# A nanobody against an IclR family regulator

The target, an IclR family transcriptional regulator from Bacteroidota, possibly a single domain of it: MKSLKSSVNKTFAILEHFTIEKPEWSVTELAKTMDSSKSTVYRFLSDMEKSGAMYQDPDSGKYGLGLKLFELGNRVRIQSAFVDRTHPELVKVAENITETVHIAILRNKQVYYVDKVKSPQGLTINSSIGSSKPLHCSSLGKVLLAFSFSGYQEIRSKNILGPDLERFTDNTIADHFDLENELIKIRAQGYAIDREEYEIGLICVGVPIFNQRNEIVASLSAAGPANRFKINELKNYVEILKSGADRIRGKIGEFKP

The starting nanobody: QVQLAETGGGLVQPGGARTLSCAASESLSNLNSLGWYRQAPGKPRELVAEIMRGLKIFYGDSLKGRFTISRDNAANTVNLQMNNLAPEDTALYYCNAVGSGFLDTQQYWGQGTQVTVSS

Computed backbone of the complex, before any changes:
């Protein structure tokens, strides 16, 4: 926190510590973690509580993210102009596939999850709305790469991917030449497969979502355990996802994220 | 196994035209896509043009409408008509095909044909 230049930057640095894994913090814990004084941290947390951006648990005295952030989040353009309009179609897709389905956009050179319908079959996927993942190792990301750029030359010139592709599993495509060839296939076939490339035991299929101007705006996927994703089911899932993406296209007009 | 053979390369004067042809060893209707890529010395490979099974065509951004891709089903070829050629078009031009298999989609490349535009 000492290196931050403004109160706004410090405020957001504090907010970033509040995660699903650790949703509540005491002043002491946070001050120690941020190498900052208790009085400074307390001032920011107290001000954020007064505005509703934080709550304080009356029993523990710990702070957590407040309902003002929920209110503001619902007014962000991606929520109001896209997610609110498209969520019913995502629910229909989830009902037909019975696996977890996602919509993601390209943001800050990463997969950014904007909507999700959980599988009724109990598999938990670490893919919270508002979280990010690398582009090269997921069906959502490979779709975004294949359709957002006119070719791998553009991906490289815009530094969309770093010089090294991180390997998460033995199946990760960690070579730029191999990834380029994969993206050429994805563009030709109209879908992507993540075959345990990010997480062993998990397979994903993904398709692009286009707007009425035929510009890619998002990617749509289904994800489930490898033992349920047989070849005949994957073919069916691709067709259901493509149909869902076409219905979403009908709901979003010329939207751009 | 699809084999691709490019023809039509060679030396061209600036402002000239040339047609490249790619003969495929299988029917074009059995492929998800056929197209052309190029690689100039010291530069990454870039898309020139491609035709999808549904006949949708994509062109690379740098071509400014000077190039036209077409297919000839009778000859089992895909052709690239290149007009108003400039020295920056000098490159090795590759034919590319993507097969129609599900989960085991195959990709094929030709050996390439050189187009050289004199400066």
């Amino acid at each position: 926190m000492k290196s931050l230049k403004s109160s706004v930057n410090k405020t957001f640095a504090i907010l970033e510590h509040f995660t699903i894994e650790k949703p509540e913090w005491s002043v002491t814990e946070l001050a120690k973690t941020m190498d900052s004084s208790k009085s400074t941290v307390y001032r920011f947390l107290s001000d954020m509580e007064k505005s509703g951006a934080m709550y304080q648990d009356p029993d523990s005295g710990k702070y957590g993210l407040g309902l003002k952030l929920f209110e503001l989040g619902n007014r962000v353009r991606i929520q109001s102009a896209f997610v609110d309009r498209t969520h019913p179609e995502l629910v229909k897709v989830a009902e037909n596939i019975t696996e977890t389905v996602h919509i993601a956009i390209l943001r800050n050179k990463q997969v950014y999850y904007v909507d999700k319908v959980k599988s009724p079959q109990g598999l938990t996927i670490n893919s919270s709305i508002g979280s990010s993942k690398p582009l090269h190792c997921s069906s959502l990301g490979k779709v975004l790469l294949a359709f957002s750029f006119s070719g791998y030359q553009e991906i490289r010139s815009k530094n969309i991917l770093g010089p090294d592709l991180e390997r998460f599993t033995d199946n990760t495509i960690a070579d730029h030449f191999d990834l380029e060839n994969e993206l050429i296939k994805i563009r030709a076939q109209g879908y992507a497969i993540d075959r345990e490339e990010y997480e062993i035991g998990l397979i994903c299929v993904g398709v692009p979502i286009f707007n009425q101007r035929n510009e890619i705006v998002a990617s749509l996927s289904a994800a489930g355990p490898a033992n349920r994703f047989k070849i005949n089911e994957l073919k069916n899932y691709v067709e259901i996802l493509k149909s869902g993406a076409d219905r979403i296209r009908g709901k979003i007009g010329e939207f751009k994220p | 196994q699809v084999q691709l053979a490019e023809t039509g390369g060679g030396l061209v004067q600036p402002g000239g035209a040339r047609t490249l042809s790619c003969a495929a060893s299988e029917s074009l209707s059995n492929l998800n896509s056929l197209g052309w890529y190029r690689q100039a010395p010291g530069k990454p490979r870039e898309l020139v043009a491609e035709i999808m099974r549904g006949l949708k065509i994509f062109y690379g951004d740098s071509l400014k409408g000077r190039f036209t891709i077409s297919r000839d089903n009778a000859a089992n070829t895909v052709n690239l008509q290149m007009n108003n050629l400039a020295p920056e078009d000098t490159a090795l031009y590759y034919c590319n095909a993507v097969g129609s298999g599900f989960l085991d989609t195959q990709q094929y490349w030709g050996q390439g044909t050189q187009v050289t535009v004199s400066s």

Residues are numbered sequentially along each chain, without an antibody numbering scheme. The site centres on a helical stretch of the target from Glu180 to Gln189, flanked by the region from Ser150 to Arg156 and by a patch that includes Tyr191, Leu234 and Lys235. The binder meets it with its three CDR loops and part of its framework.

All structures and outcomes here are computed, and none has been checked by experiment. Each step edits the best design so far, called the incumbent, and is compared with it.

## CDR3 and CDR2 at the site

Step 1. What does F102L do in CDR3?

Result: The modelled interface deteriorates sharply. The binder's Phe102 lies against target Tyr191, Leu234, Lys235 and Val238, whereas the leucine variant has no reliable placement. Leucine keeps the nonpolar character, and the contacts do not explain why it fares so badly.

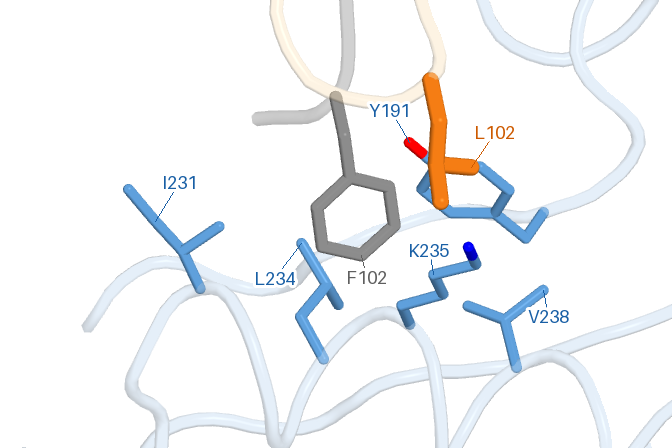
F102L near target Tyr191, Ile231, Leu234, Lys235 and Val238, with the old side chain gray, the new one orange and target residues blue. Throughout, dashed lines are the polar contacts of just the one model drawn; some don't hold up in repeat predictions, and the text doesn't count them.

Step 2. How does E50F, in CDR2, fare?

Result: It is predicted to be very harmful. The binder's Glu50 forms a salt bridge with target Arg187, and with phenylalanine there no convincing complex emerges. A neutral ring probably cannot stand in for that charge pairing.

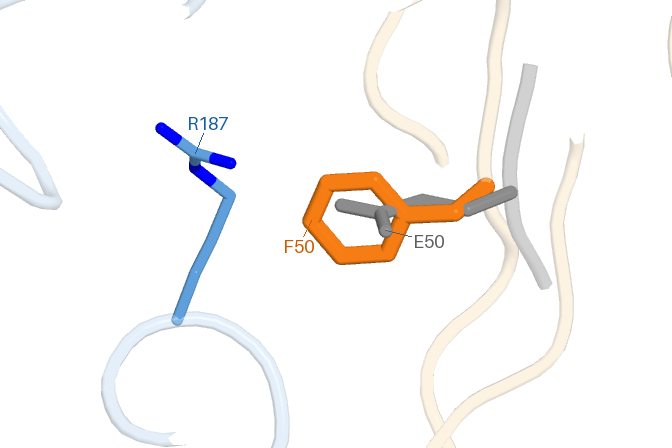
E50F beside target Arg187.

Step 3. What follows from T105Q in CDR3?

Result: Computed binding goes down steeply. The binder's Thr105 rests against target Lys185, hydrogen-bonds to it through the backbone, and also hydrogen-bonds to target Gln189. Glutamine leaves the binding mode uncertain. It is polar too, so its extra length may be the difficulty.

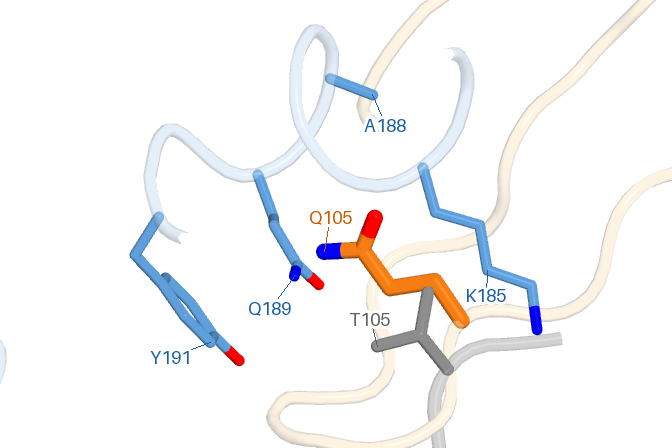
T105Q with target Lys185, Ala188, Gln189 and Tyr191.

## Around the target's Arg187 and Ala188

Step 4. What happens with S33M + R53G, in CDR1 and CDR2?

Result: The design is predicted to bind better and becomes the incumbent. The binder's Met33 touches target Ala188, as serine did, while position 53 has no lasting contact before or after. Elsewhere, binder Leu103 gains a backbone hydrogen bond to target Tyr191, and binder Asn32 leaves Ala188. Methionine offers more nonpolar surface and glycine more backbone freedom, but neither edit can be credited alone.

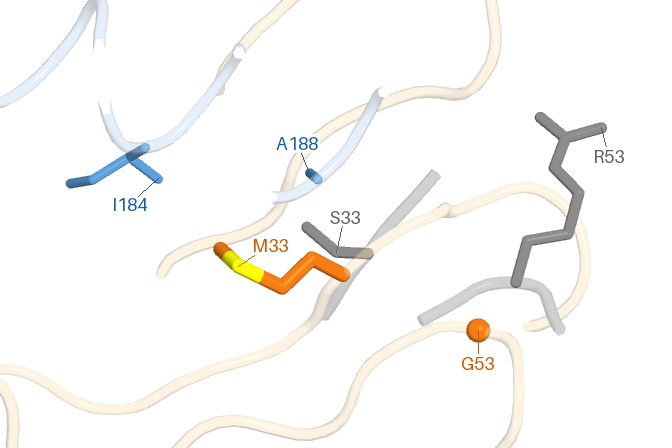
S33M + R53G, shown with target Ile184 and Ala188.

Step 5. How does the new incumbent take V98S, in CDR3?

Result: The variant is predicted to bind far more weakly. The binder's Val98 sits against target Ala188, and the serine version cannot be placed with confidence. The alanine's methyl group probably favors a nonpolar neighbour over a hydroxyl.

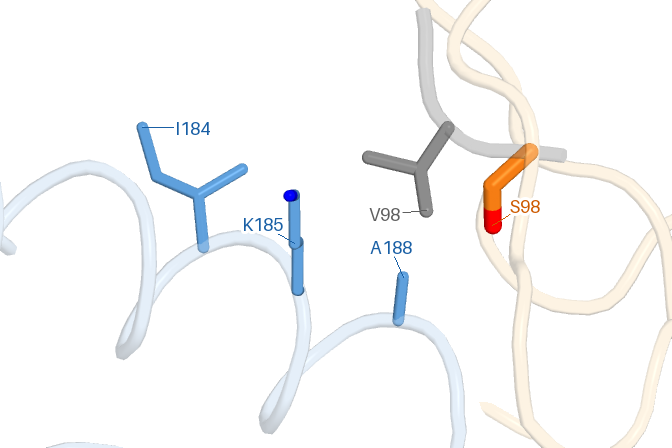
V98S next to target Ile184, Lys185 and Ala188.

Step 6. What is the effect of M52W in CDR2?

Result: The modelled interface deteriorates badly. The binder's Met52 lies along target Arg187, but tryptophan yields no dependable arrangement of the two proteins. Its rigid double ring may not fit where a flexible chain does.

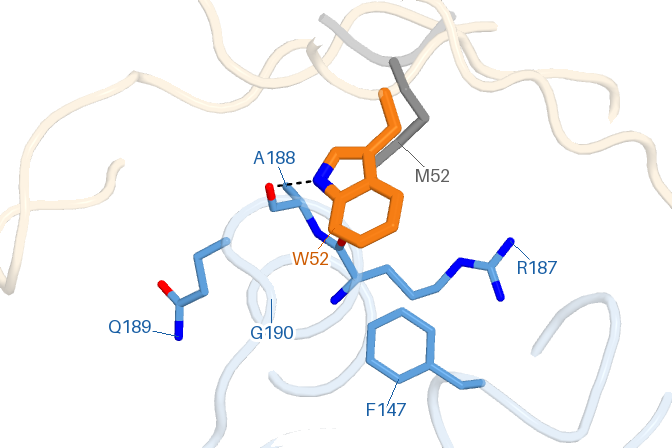
M52W with target Phe147, Arg187, Ala188, Gln189 and Gly190.

## Along the CDR3 loop

Step 7. What does T105F do?

Result: This edit is predicted to be strongly harmful. The binder's Phe105 still touches target Lys185 and Gln189, but threonine's hydrogen bonds to both are gone. Together with T105Q, this suggests that the position needs a compact side chain able to hydrogen-bond at short range.

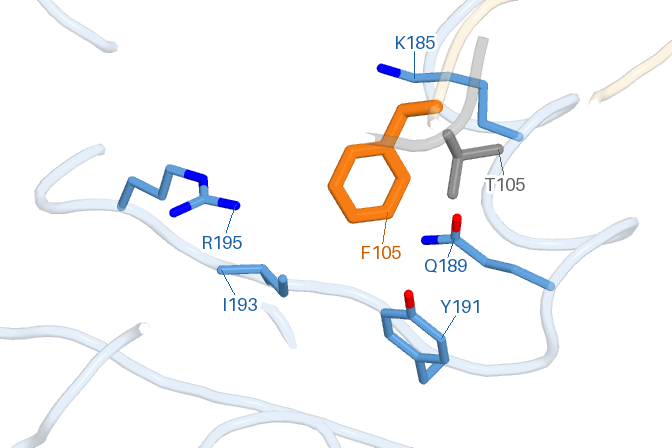
T105F among target Lys185, Gln189, Tyr191, Ile193 and Arg195.

Step 8. What comes of F102D?

Result: Computed binding goes up, and the edit is carried forward. The binder's Asp102 gives up the ring's contacts with target Tyr191, Leu234 and Val238, but stays against Lys235 and forms a salt bridge with it. Binder Asn32 returns to target Ala188, Tyr37 hydrogen-bonds to target Arg187, and Leu47 meets target Gly151. Binder Leu103 loses its bond to Tyr191, and Thr105 its packing against target Lys185.

The charge pair plausibly outweighs the lost nonpolar contact. Leucine, tried on the starting design, offers neither a charge nor a broad ring, which may account for its different outcome.

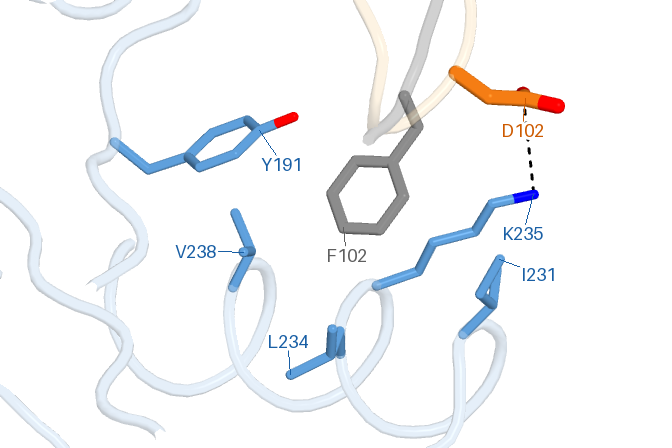
F102D with target Tyr191, Ile231, Leu234, Lys235 and Val238.

Step 9. How does S100V change matters?

Result: The modelled interface improves, making this variant the incumbent. The binder's Ser100 has no consistent partner, whereas valine settles against target Ala188 and Gln189. Binder Met33 now touches target Arg187 and Thr105 regains its packing against target Lys185, while binder Asn32 and Met52 move off Ala188. A small nonpolar side chain seems to cover the end of the helix well.

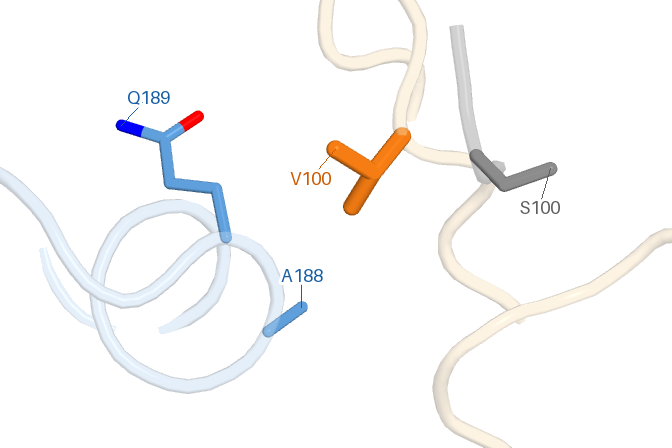
S100V beside target Ala188 and Gln189.

## CDR2 and the flanks of CDR3

Step 10. What does M52Q do?

Result: The edit is predicted to be harmless but brings no gain, so the binder keeps Met52. Methionine rests against target Arg187, which glutamine only grazes. That contact appears dispensable, supporting the idea that tryptophan's problem is bulk.

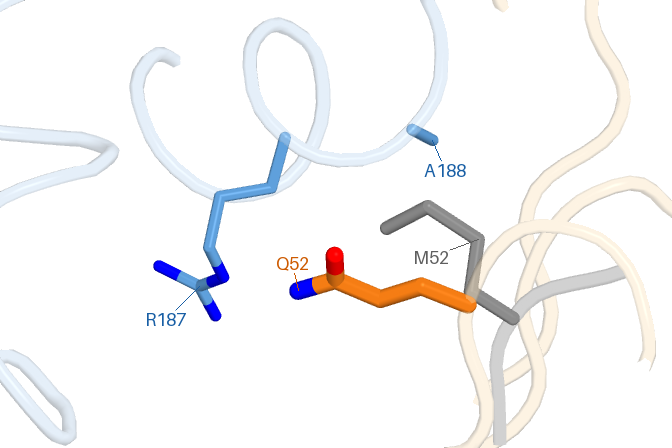
M52Q near target Arg187 and Ala188.

Step 11. How does D102N + T105L fare?

Result: The pair is predicted to bind much worse. The binder's Asn102 replaces the salt bridge to target Lys235 with a hydrogen bond. Its Leu105 touches target Gln189 without threonine's hydrogen bond and loses target Lys185.

New links form from binder Asn32, Asp61 and Asp104 to target Ala188, Ser150 and Arg195, respectively. Meanwhile binder Met33 leaves target Arg187, and binder Pro44 and Arg45 lose contacts with target Arg156. Both edits weaken or remove a polar interaction, and either could be responsible.

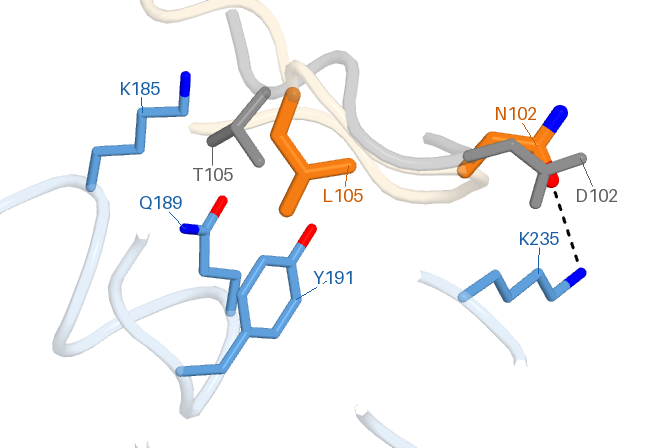
D102N + T105L with target Lys185, Gln189, Tyr191 and Lys235.

Step 12. What happens with Q107M in CDR3?

Result: Computed binding is about level, and the incumbent stays. The binder's Gln107 hydrogen-bonds to the backbone of target Asn181 and lies across Ile184 and Lys185. Methionine drops the bond but touches the same residues, so a chain of similar reach seems sufficient.

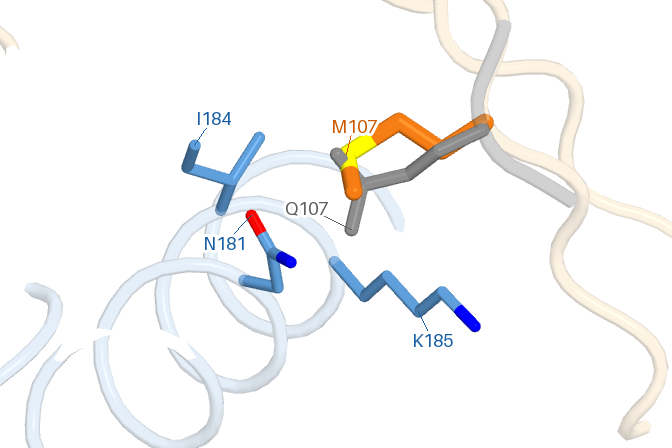
Q107M against target Asn181, Ile184 and Lys185.

Step 13. What follows from Y59W + T105E, in CDR2 and CDR3?

Result: Computed binding goes down markedly. The binder's Trp59 only brushes target Ser150, as tyrosine does. Its Glu105 keeps touching target Gln189 but loses the hydrogen bond, and it leaves target Lys185 despite their opposite charges.

Binder Val100 comes off target Ala188 and Gln189, and binder Met33 off target Arg187. New contacts from binder Asn32 and Met52 to Ala188, and from the backbone of binder Asp102 to target Tyr191, do not compensate. Earlier steps cast suspicion on T105E, although this pair does not isolate it.

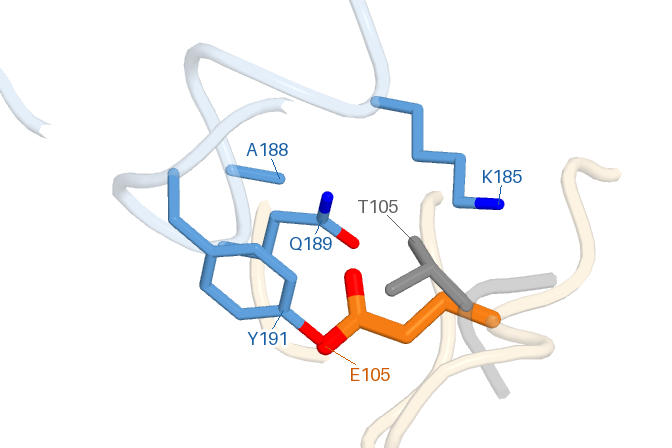
T105E with target Lys185, Ala188, Gln189 and Tyr191.

Step 14. What is the effect of Q107N?

Result: The design is predicted to bind much more weakly. The binder's Asn107 still touches target Lys185 and hydrogen-bonds to Asn181, though no longer to its backbone, and it loses Ile184. Binder Trp109 gains a bond to Asn181, but the framework gives ground: Arg45 loses its bond to target Arg156, and Leu47 leaves target Gly151 and Gln153. Since methionine is tolerated, length probably matters more here than the amide.

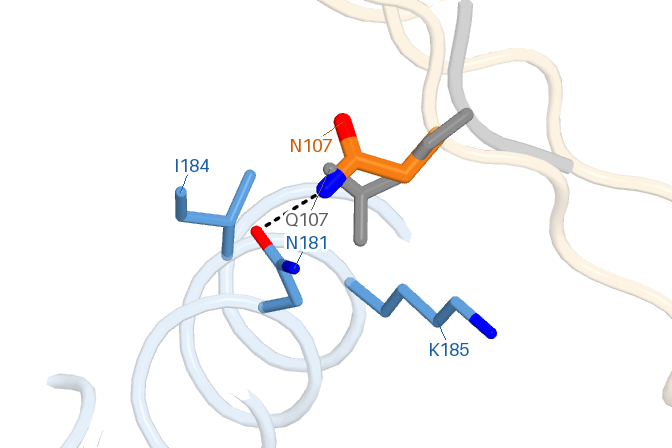
Q107N against target Asn181, Ile184 and Lys185.

## The CDR1 and CDR2 side

Step 15. What does E50K do?

Result: The charge reversal is predicted to be severely harmful, and no trustworthy pose is found. Lysine removes the binder's salt bridge to target Arg187 and would presumably repel that arginine. As with E50F, the likely lesson is that the negative charge matters.

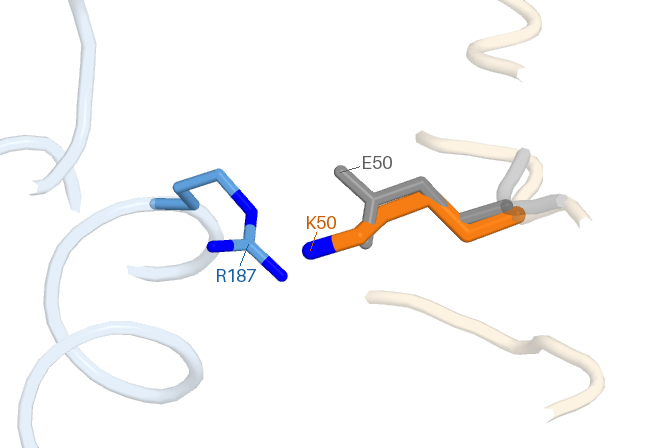
E50K near target Arg187, with the variant laid onto the earlier design's pose.

Step 16. How does M33W fare?

Result: The modelled interface deteriorates greatly. In the incumbent, the binder's Met33 nestles against target Ile184, Arg187 and Ala188, while the tryptophan variant has no well-defined position on the target. A space that accepts serine or methionine may be too tight for so large a ring.

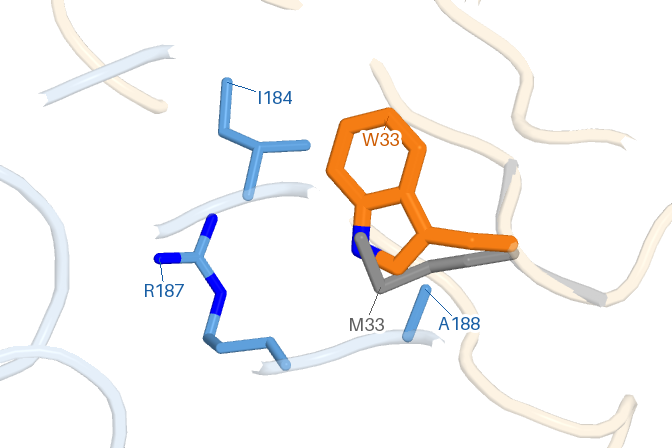
M33W near target Ile184, Arg187 and Ala188, with the variant superimposed on the earlier design's pose.

Step 17. What comes of Y59H?

Result: Computed binding is essentially unchanged, and the edit is not retained. The binder's Tyr59 makes only glancing contact with target Ser150, whereas histidine rests against it and hydrogen-bonds to its backbone. An extra bond at this edge may be worth little because water can supply one just as well.

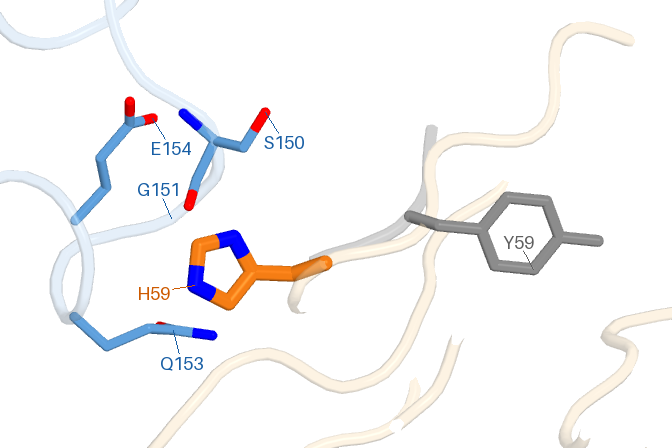
Y59H with target Ser150, Gly151, Gln153 and Glu154.

## What this target wants from a binder

The best design overall comes from step 9 and carries S33M + R53G + F102D + S100V. It is predicted to bind far better than the start, with a confidently modelled interface.

Its sequence: QVQLAETGGGLVQPGGARTLSCAASESLSNLNMLGWYRQAPGKPRELVAEIMGGLKIFYGDSLKGRFTISRDNAANTVNLQMNNLAPEDTALYYCNAVGVGDLDTQQYWGQGTQVTVSS

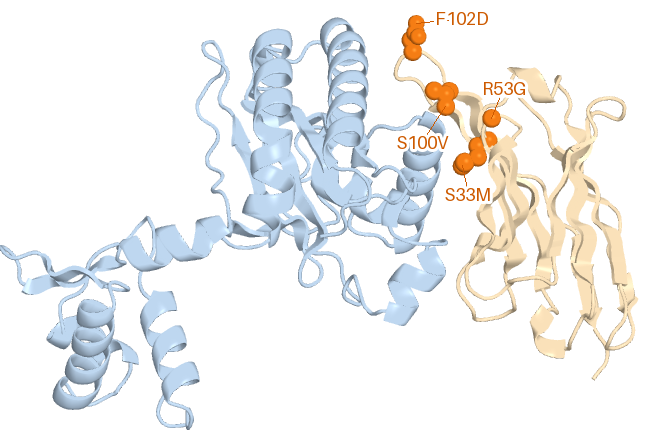
The whole final complex, with the target pale blue, the binder pale orange and side chains that differ from the start as orange spheres.

The predictions favor acidic binder residues opposite the target's positive charges: Glu50 facing Arg187 and Asp102 facing Lys235. Around target Ala188 they favor modest nonpolar side chains, namely the binder's Val98, Val100 and Met33, although the methionine's benefit is never separated from that of Gly53. Binder position 105 does best as threonine, hydrogen-bonded to target Gln189. Position 107 suits glutamine or methionine, each long enough to reach target Ile184.

Other binder contacts support the model but are never edited. Leu103 lies against target Tyr191, Ile231, Leu234 and Lys235, Tyr37 and Trp109 cover target Ile184, and Arg45 pairs with target Glu180.

On the binder, the predictions argue against tryptophan at 33 or 52, phenylalanine or lysine at 50, serine at 98, leucine at 102, larger replacements for Thr105 and a shortened side chain at 107. They allow glutamine at 52 and histidine at 59, but favor neither over the residue already there.